# Mutating a minibinder against ribosomal silencing factor RsfS

The target is ribosomal silencing factor RsfS from a Gammaproteobacteria bacterium.

Target sequence: MKTRDLLELSLSALNEVKGKDISCLEVSELTDLTDFMVIVTGNTIRQVRALADNLIVSAKRNDVKIIGVEGYSEGDWTLVDLGDLVVHIMLPEARKFYDLEKLWAIHLRADTDQDF

Starting binder sequence: SPRPKLSPEELQRLAEELVLAMKEYIEISEARGVEEADASALTDEELESLIEKIERVLEAAKGQPVPLFLEHILADGREVRKILRAERERRRQ

Folding the sequences together gives this model.
């Protein structure tokens, strides 16, 4: 499956469960860990788990291998690794603290025009 | 093996320390009217303090089996360290 198709599949699955404030970052030039990061908010631990469940079910239905799932039982921050895409499903407080979008924005700006 | 394995709680604390250091870098830059993080906006003391905080976390995590979420935060930390070290080297020249 192409990375763009995986991204569309994943965004659709998150929207079905009313994931909030969905952000997508292309990180392939910044890290070897994955190509895209998706960050989404669930307002409760139950919703975070439901988002992860629907994403996993949708991925499996399309023959996408689940590389890993972390933080599912705690539910304040669940990570679903789909290989070319990693999805961070977070409660509002965890999302505000880690502020992953802002941290990755440092790298994007640093890579463009900060070197001599 | 030169290092004992860190507990999940210790790894979580490292992630939080690194995030706080990187956020401090961003906040100092923004407070000085820079729209994006800029190491040249740091005082020498701030630059050295941030480098020390970030290096301490990266050294503590070195060689540890880490969950994927921490790998992503460590990757961010290594890039910020690179930026700050480059500025420190520039000031020494």

All structures and outcomes here are a model's predictions, plausible but untested by experiment.

## Glu79Arg

What does Glu79Arg, a charge reversal in the binder's third helix, do?

The mutant scores level with the starting design, which remains the incumbent, the best design so far. Glu79 rests against the target's His107. Arginine keeps that contact, reaches target Leu30, and hydrogen-bonds to both His107 and the Leu30 backbone. These additions bring no evident benefit.

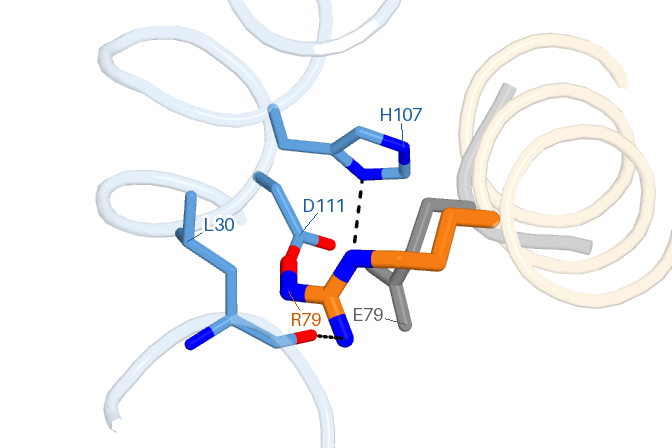
Glu79Arg, with the old side chain in gray, the new one in orange, and target Leu30, His107 and Asp111 in blue. Each close-up shows one of several predicted models, with close polar atoms joined by dashes; some don't hold up in repeat predictions, and the text doesn't count them.

## Asp38Ser

How does the loop mutation Asp38Ser fare?

It ties with the incumbent and is not kept. Neither aspartate nor serine makes lasting contact with the target. Elsewhere, binder Asp76 loses its hydrogen bond to target His107, suggesting that this bond matters little.

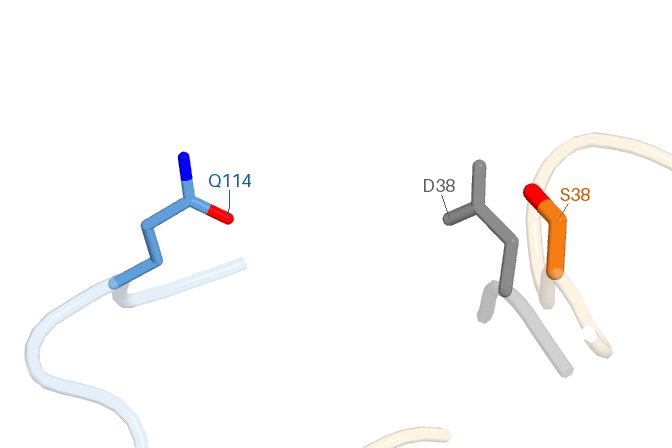
Asp38Ser, shown with target Gln114.

## Val19Leu and His72Leu

What happens with Val19Leu in the first helix and His72Leu in the third?

The pair scores below the incumbent and is dropped. Leu19 still meets target Tyr98 but trades Phe97 for Leu103, while Leu72 keeps target Leu33 and Met37 and loses Val86. Binder Glu16 and Ile73 also part from target Phe97 and Tyr98, respectively. Looser packing around these two rings may be the cost, though neither mutation can be blamed alone.

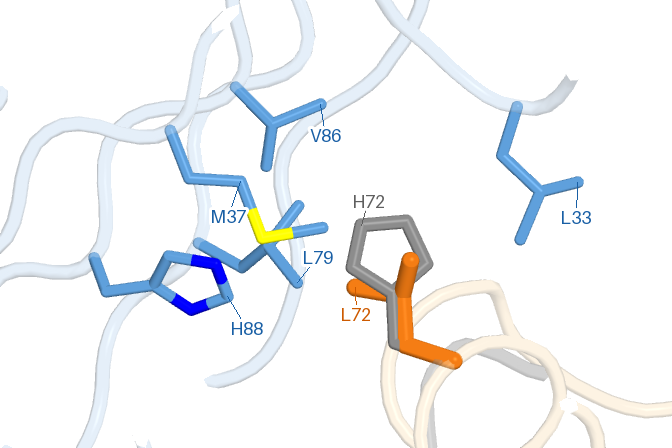
His72Leu among target Leu33, Met37, Leu79, Val86 and His88.

## Glu30Gln

Does removing a first-helix charge with Glu30Gln matter?

The mutant scores about the same, so the incumbent stays. Glu30 forms a salt bridge with target Lys102, which neutral glutamine only grazes. Binder Ile83 also leaves target Ala110, and binder Glu36 comes near the like-charged target Asp113. The bridge appears dispensable, perhaps because water competes for both partners.

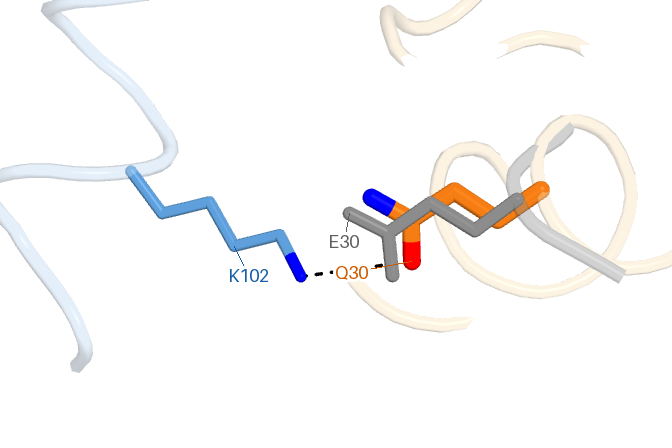
Glu30Gln, shown with target Lys102.

## Ile26Val and Glu71Arg

How does Ile26Val in the first helix fare alongside Glu71Arg in the third?

Together they score below the incumbent and are discarded. Valine, one carbon smaller than isoleucine, sits against the same target residues, Lys102 and Ile106. Binder position 71 merely brushes target Leu33 with either charge. The contacts do not explain the decline.

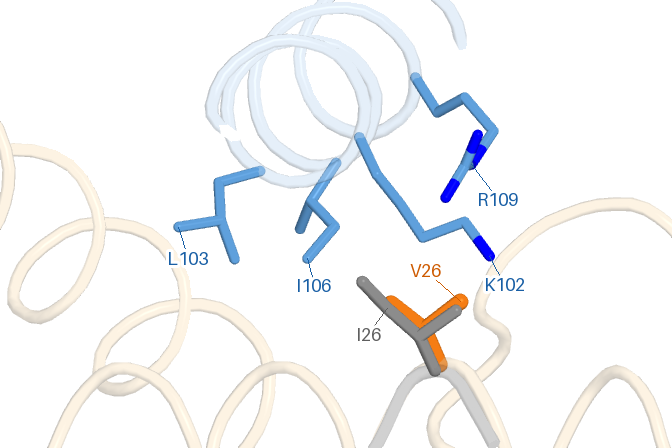
Ile26Val with target Lys102, Leu103, Ile106 and Arg109.

## Glu36Pro and Phe69Lys

What comes of pairing Glu36Pro in the loop with Phe69Lys in the third helix?

This mutant scores far above the incumbent and replaces it. Glu36 gives up a salt bridge with target Arg109, and the proline settles against target Ile106. Arg109 finds new binder partners, pairing with Glu35 and touching Ala37.

Like the phenylalanine, Lys69 lies on target Trp77 and hydrogen-bonds through its backbone to target Glu70. It adds contact with target Leu79 and a hydrogen bond to the Trp77 backbone. Lysine's greasy stem and polar tip may suit this spot, and proline may steady the loop, but the credit cannot be divided.

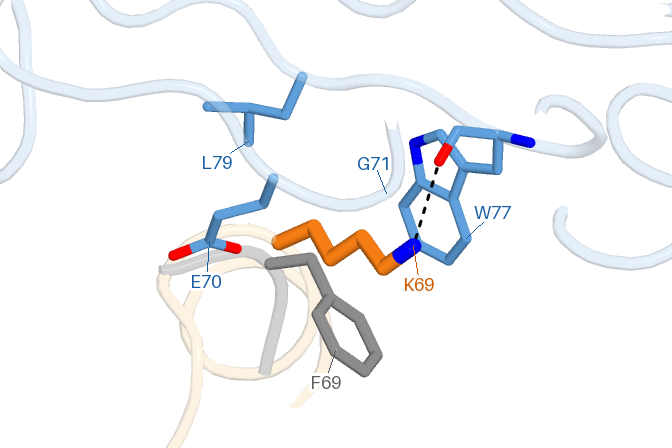
Phe69Lys with target Glu70, Gly71, Trp77 and Leu79.

## Leu20Trp and Ile73Val

Where does a mutant with Leu20Trp in the first helix and Ile73Val in the third land?

It scores below the incumbent, and neither mutation is kept. Tryptophan leans on target Phe97 as leucine does, finding no new partner for its bulk. The shorter Val73 touches target Tyr98 in place of Trp77. Either the large ring or the lost Trp77 contact could be responsible.

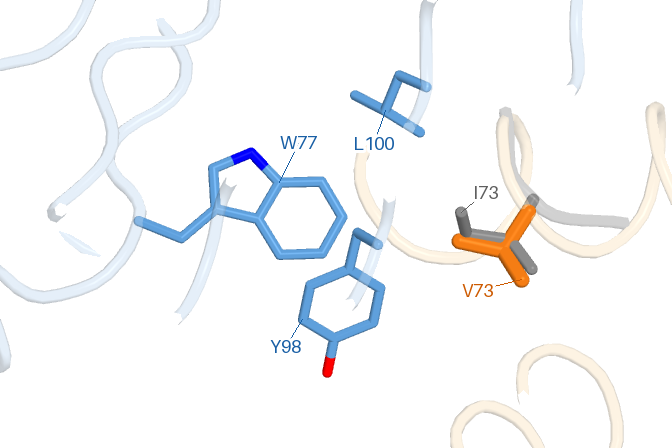
Ile73Val with target Trp77, Tyr98 and Leu100.

## Pro36Val

How does the binder respond to Pro36Val in its loop?

The mutant scores on a par with the incumbent, so proline stays. Both small nonpolar side chains rest on target Ile106. That shared contact suggests that whatever this position contributes does not require proline's rigid ring.

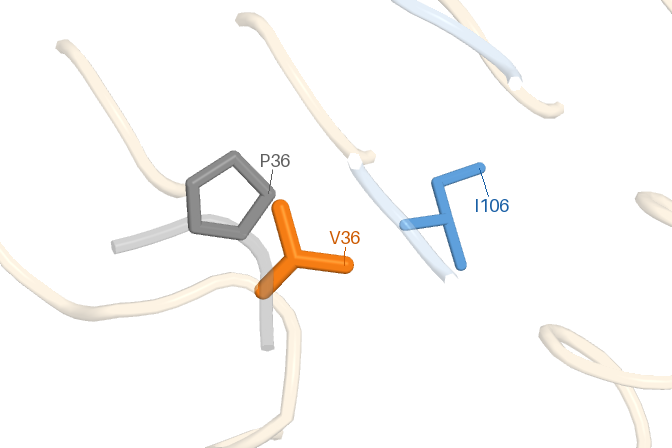
Pro36Val beside target Ile106.

## His72Ser

What is the effect of His72Ser in the third helix?

There is little change in how the design scores, and histidine is retained. His72 nestles among target Leu33, Met37, Val86 and His88, whereas serine only skims target Met37, His88 and Trp104. Histidine seems to earn little in this largely hydrophobic pocket, possibly because burying its polar ring offsets its packing.

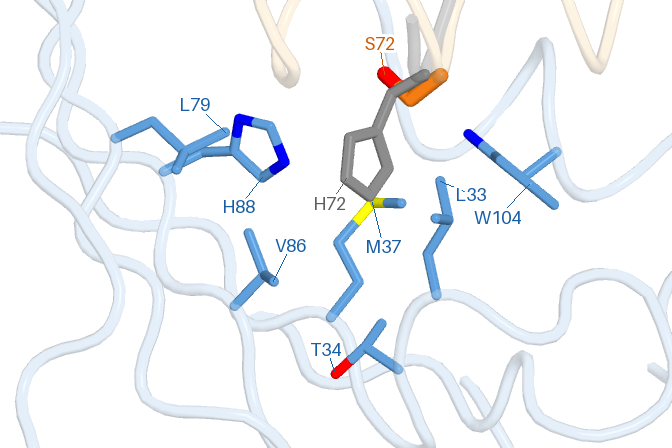
His72Ser among target Leu33, Met37, Val86, His88 and Trp104.

## Leu68Phe

Does Leu68Phe, at the start of the third helix, make a difference?

It scores even with the incumbent and is set aside. Leu68 touches target Leu79 and Asp81, while phenylalanine touches target Leu33, Leu79 and Val86. Both hydrogen-bond through their backbone to target Glu70. Binder Leu70 also comes to meet target Trp77, yet the extra hydrophobic contact yields no clear advantage.

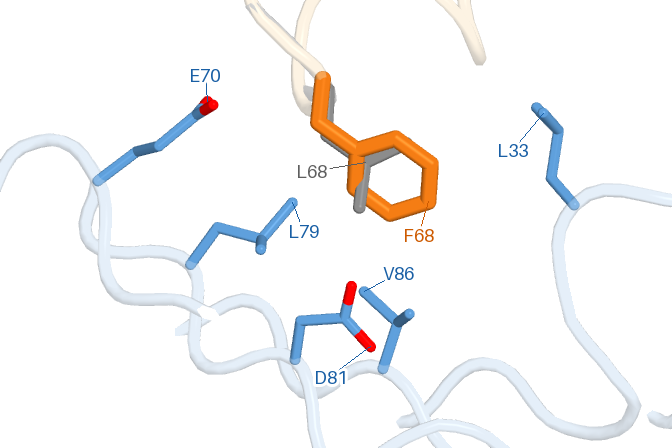
Leu68Phe with target Leu33, Glu70, Leu79, Asp81 and Val86.

## Leu20Trp and Leu68Trp

What do Leu20Trp in the first helix and Leu68Trp in the third do together?

The double mutant scores below the incumbent, which stands. Trp20 again lies against target Phe97. Trp68 keeps target Leu79 and the backbone bond to Glu70 but exchanges Asp81 for Leu33, and binder His72 loses its own contact with Leu33. The ring may be crowding its neighbor. Leu20Trp is also suspect, having appeared in both tryptophan mutants, but neither isolates it.

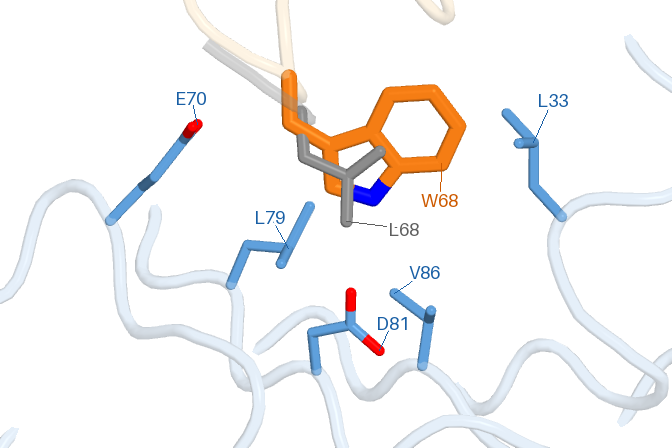
Leu68Trp with target Leu33, Glu70, Leu79, Asp81 and Val86.

## His72Phe

How does His72Phe in the third helix compare?

It scores above the incumbent and is carried forward. Phenylalanine keeps histidine's contacts with target Leu33, Met37, Val86 and His88, and adds Thr34, Leu79 and Trp104. As the only mutation, it earns the credit. A large nonpolar ring probably fills this pocket without the cost of stripping water from histidine's nitrogens. That reading fits serine, which neither fills the pocket nor buries a polar ring, and leucine, which reaches only part of it.

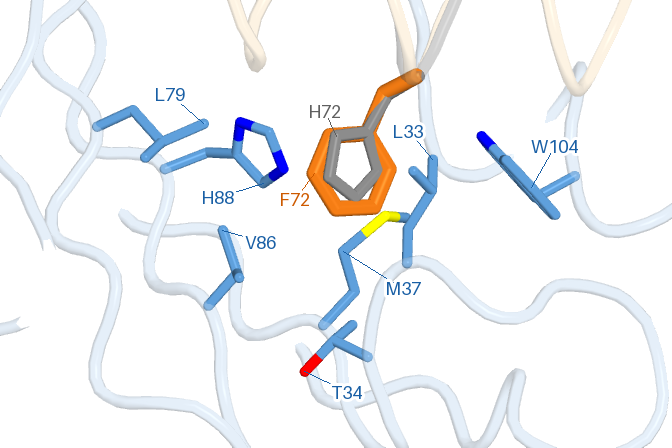
His72Phe among target Leu33, Thr34, Met37, Leu79, Val86, His88 and Trp104.

## Val19Glu and Glu30Phe

What follows from Val19Glu and Glu30Phe, both in the first helix?

The result scores below the incumbent and goes no further. Glu19 keeps valine's contacts with target Phe97 and Tyr98 but sets a charge against their rings. Phe30 forfeits the salt bridge to target Lys102 and finds no stable partner, and binder Asp76 loses its hydrogen bond to target His107. Both losses are tolerated in earlier mutants, so a partly buried glutamate or an exposed phenylalanine is the likelier cause.

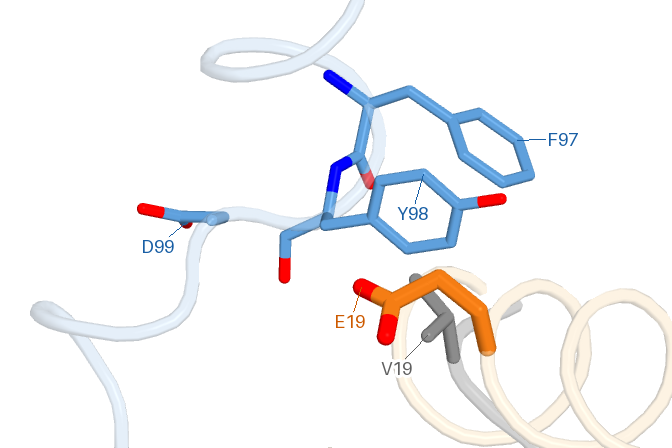
Val19Glu with target Phe97, Tyr98 and Asp99.

## Pro67Gln

What does Pro67Gln do in the loop just before the third helix?

The two designs score alike, and proline remains. Pro67 hardly reaches target Glu70. Glutamine lies against it, but binder Lys69 stops doing so, and one contact may simply substitute for the other.

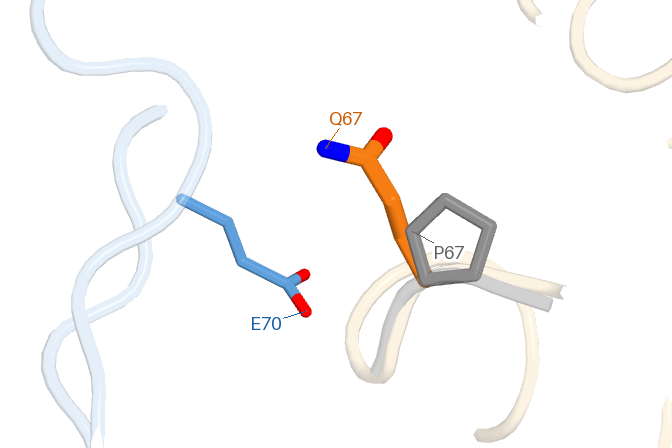
Pro67Gln beside target Glu70.

## Ala37Ser and Asp76Gly

How do Ala37Ser in the loop and Asp76Gly in the third helix fare?

They score level with the incumbent and are not adopted. Serine loses alanine's contacts with target Arg109 and Ala110. Asp76 sits against target Leu103, Trp104 and His107, hydrogen-bonding to the last two, while glycine only brushes Trp104. Those bonds may do no more than repay the cost of burying aspartate's charge, although the paired mutation clouds this inference.

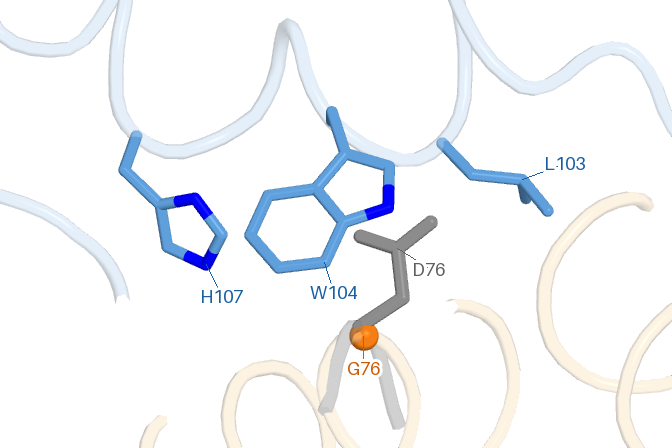
Asp76Gly with target Leu103, Trp104 and His107.

## Lys69Met

Does Lys69Met in the third helix change anything?

Methionine scores about the same as lysine, which stays. It preserves the backbone hydrogen bond to target Glu70 and the packing against target Glu70, Trp77 and Leu79, losing only the bond to the Trp77 backbone. A long, flexible side chain therefore seems more relevant here than a charged tip.

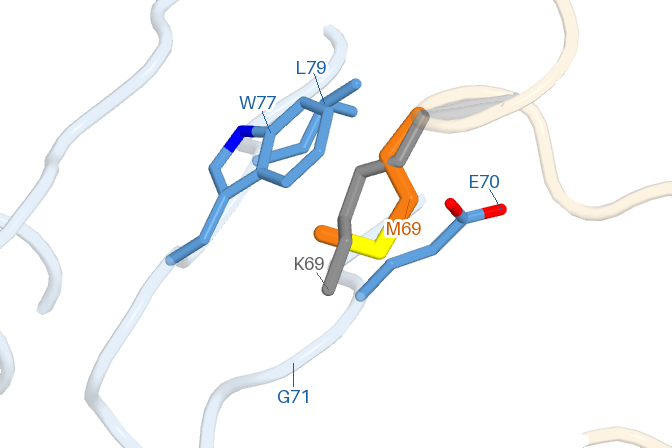
Lys69Met with target Glu70, Gly71, Trp77 and Leu79.

## Asp76Pro

What happens when Asp76Pro enters the third helix?

The mutant scores above the incumbent and takes its place. Proline stays against target Leu103 and Trp104 but gives up His107 and aspartate's hydrogen bonds. Meanwhile, the backbone of binder Phe72 gains a hydrogen bond to target Trp104.

Proline often disrupts helices because it has no amide hydrogen for the carbonyl one turn earlier. Here that may free the Phe72 carbonyl for the target. Its ring also offers nonpolar packing that glycine cannot, without aspartate's charge.

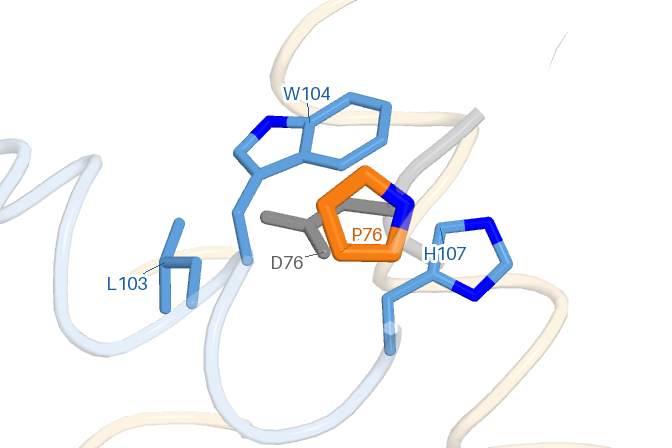
Asp76Pro with target Leu103, Trp104 and His107.

## Leu68Arg

How does Leu68Arg fare at the start of the third helix?

It scores on a par with the incumbent and is not kept. Arginine retains leucine's contacts with target Glu70, Leu79 and Asp81, adding a salt bridge to Asp81 and a hydrogen bond to the target's Leu33 backbone. Elsewhere, binder Ile26 gains target Leu103 and binder Ala37 loses target Ala110. The cost of dehydrating and immobilizing arginine may cancel its new bonds.

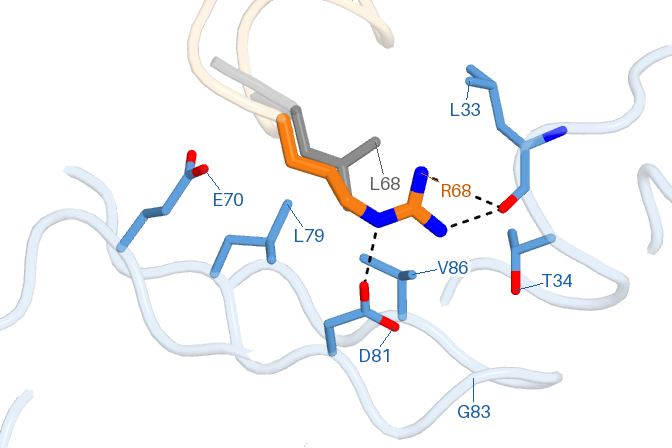
Leu68Arg with target Leu33, Glu70, Leu79 and Asp81.

## The design and its target

Which design comes out best overall?

The one carrying Glu36Pro, Phe69Lys, His72Phe and Asp76Pro scores far above the start, and its interface is predicted with confidence.

Final binder sequence: SPRPKLSPEELQRLAEELVLAMKEYIEISEARGVEPADASALTDEELESLIEKIERVLEAAKGQPVPLKLEFILAPGREVRKILRAERERRRQ

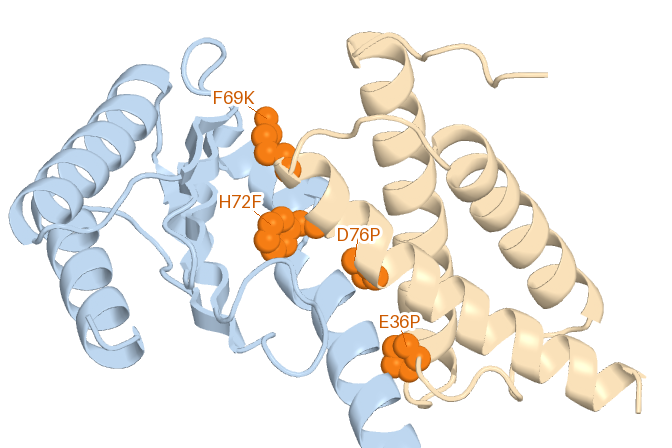
The final complex, with the target in pale blue, the binder in pale orange, and side chains that differ from the start as orange spheres.

What does RsfS want from a binder?

The predictions favor well-fitted nonpolar side chains on the binder's third helix. The clearest cases are phenylalanine at 72, in the pocket lined by target Leu33, Met37, Val86 and His88, and proline at 76, against target Leu103 and Trp104. They also favor lysine or methionine at binder position 69, across target Trp77 and Leu79, combined with proline or valine at 36, on target Ile106. Binder positions 68 and 69 hold target Glu70 through their backbones, and 68 accepts leucine, phenylalanine or arginine.

On the first helix, the predictions favor keeping Val19 and Leu20 on the target's Phe97 and Tyr98 patch, and Ile26 by target Ile106. Changes to be wary of include extra bulk or charge at binder position 19, tryptophan at 20 or 68, and shortening Ile26 or Ile73, though all that evidence comes from double mutants. Added side-chain hydrogen bonds and salt bridges, as with arginine at 68 or 79, bring no predicted gain by themselves.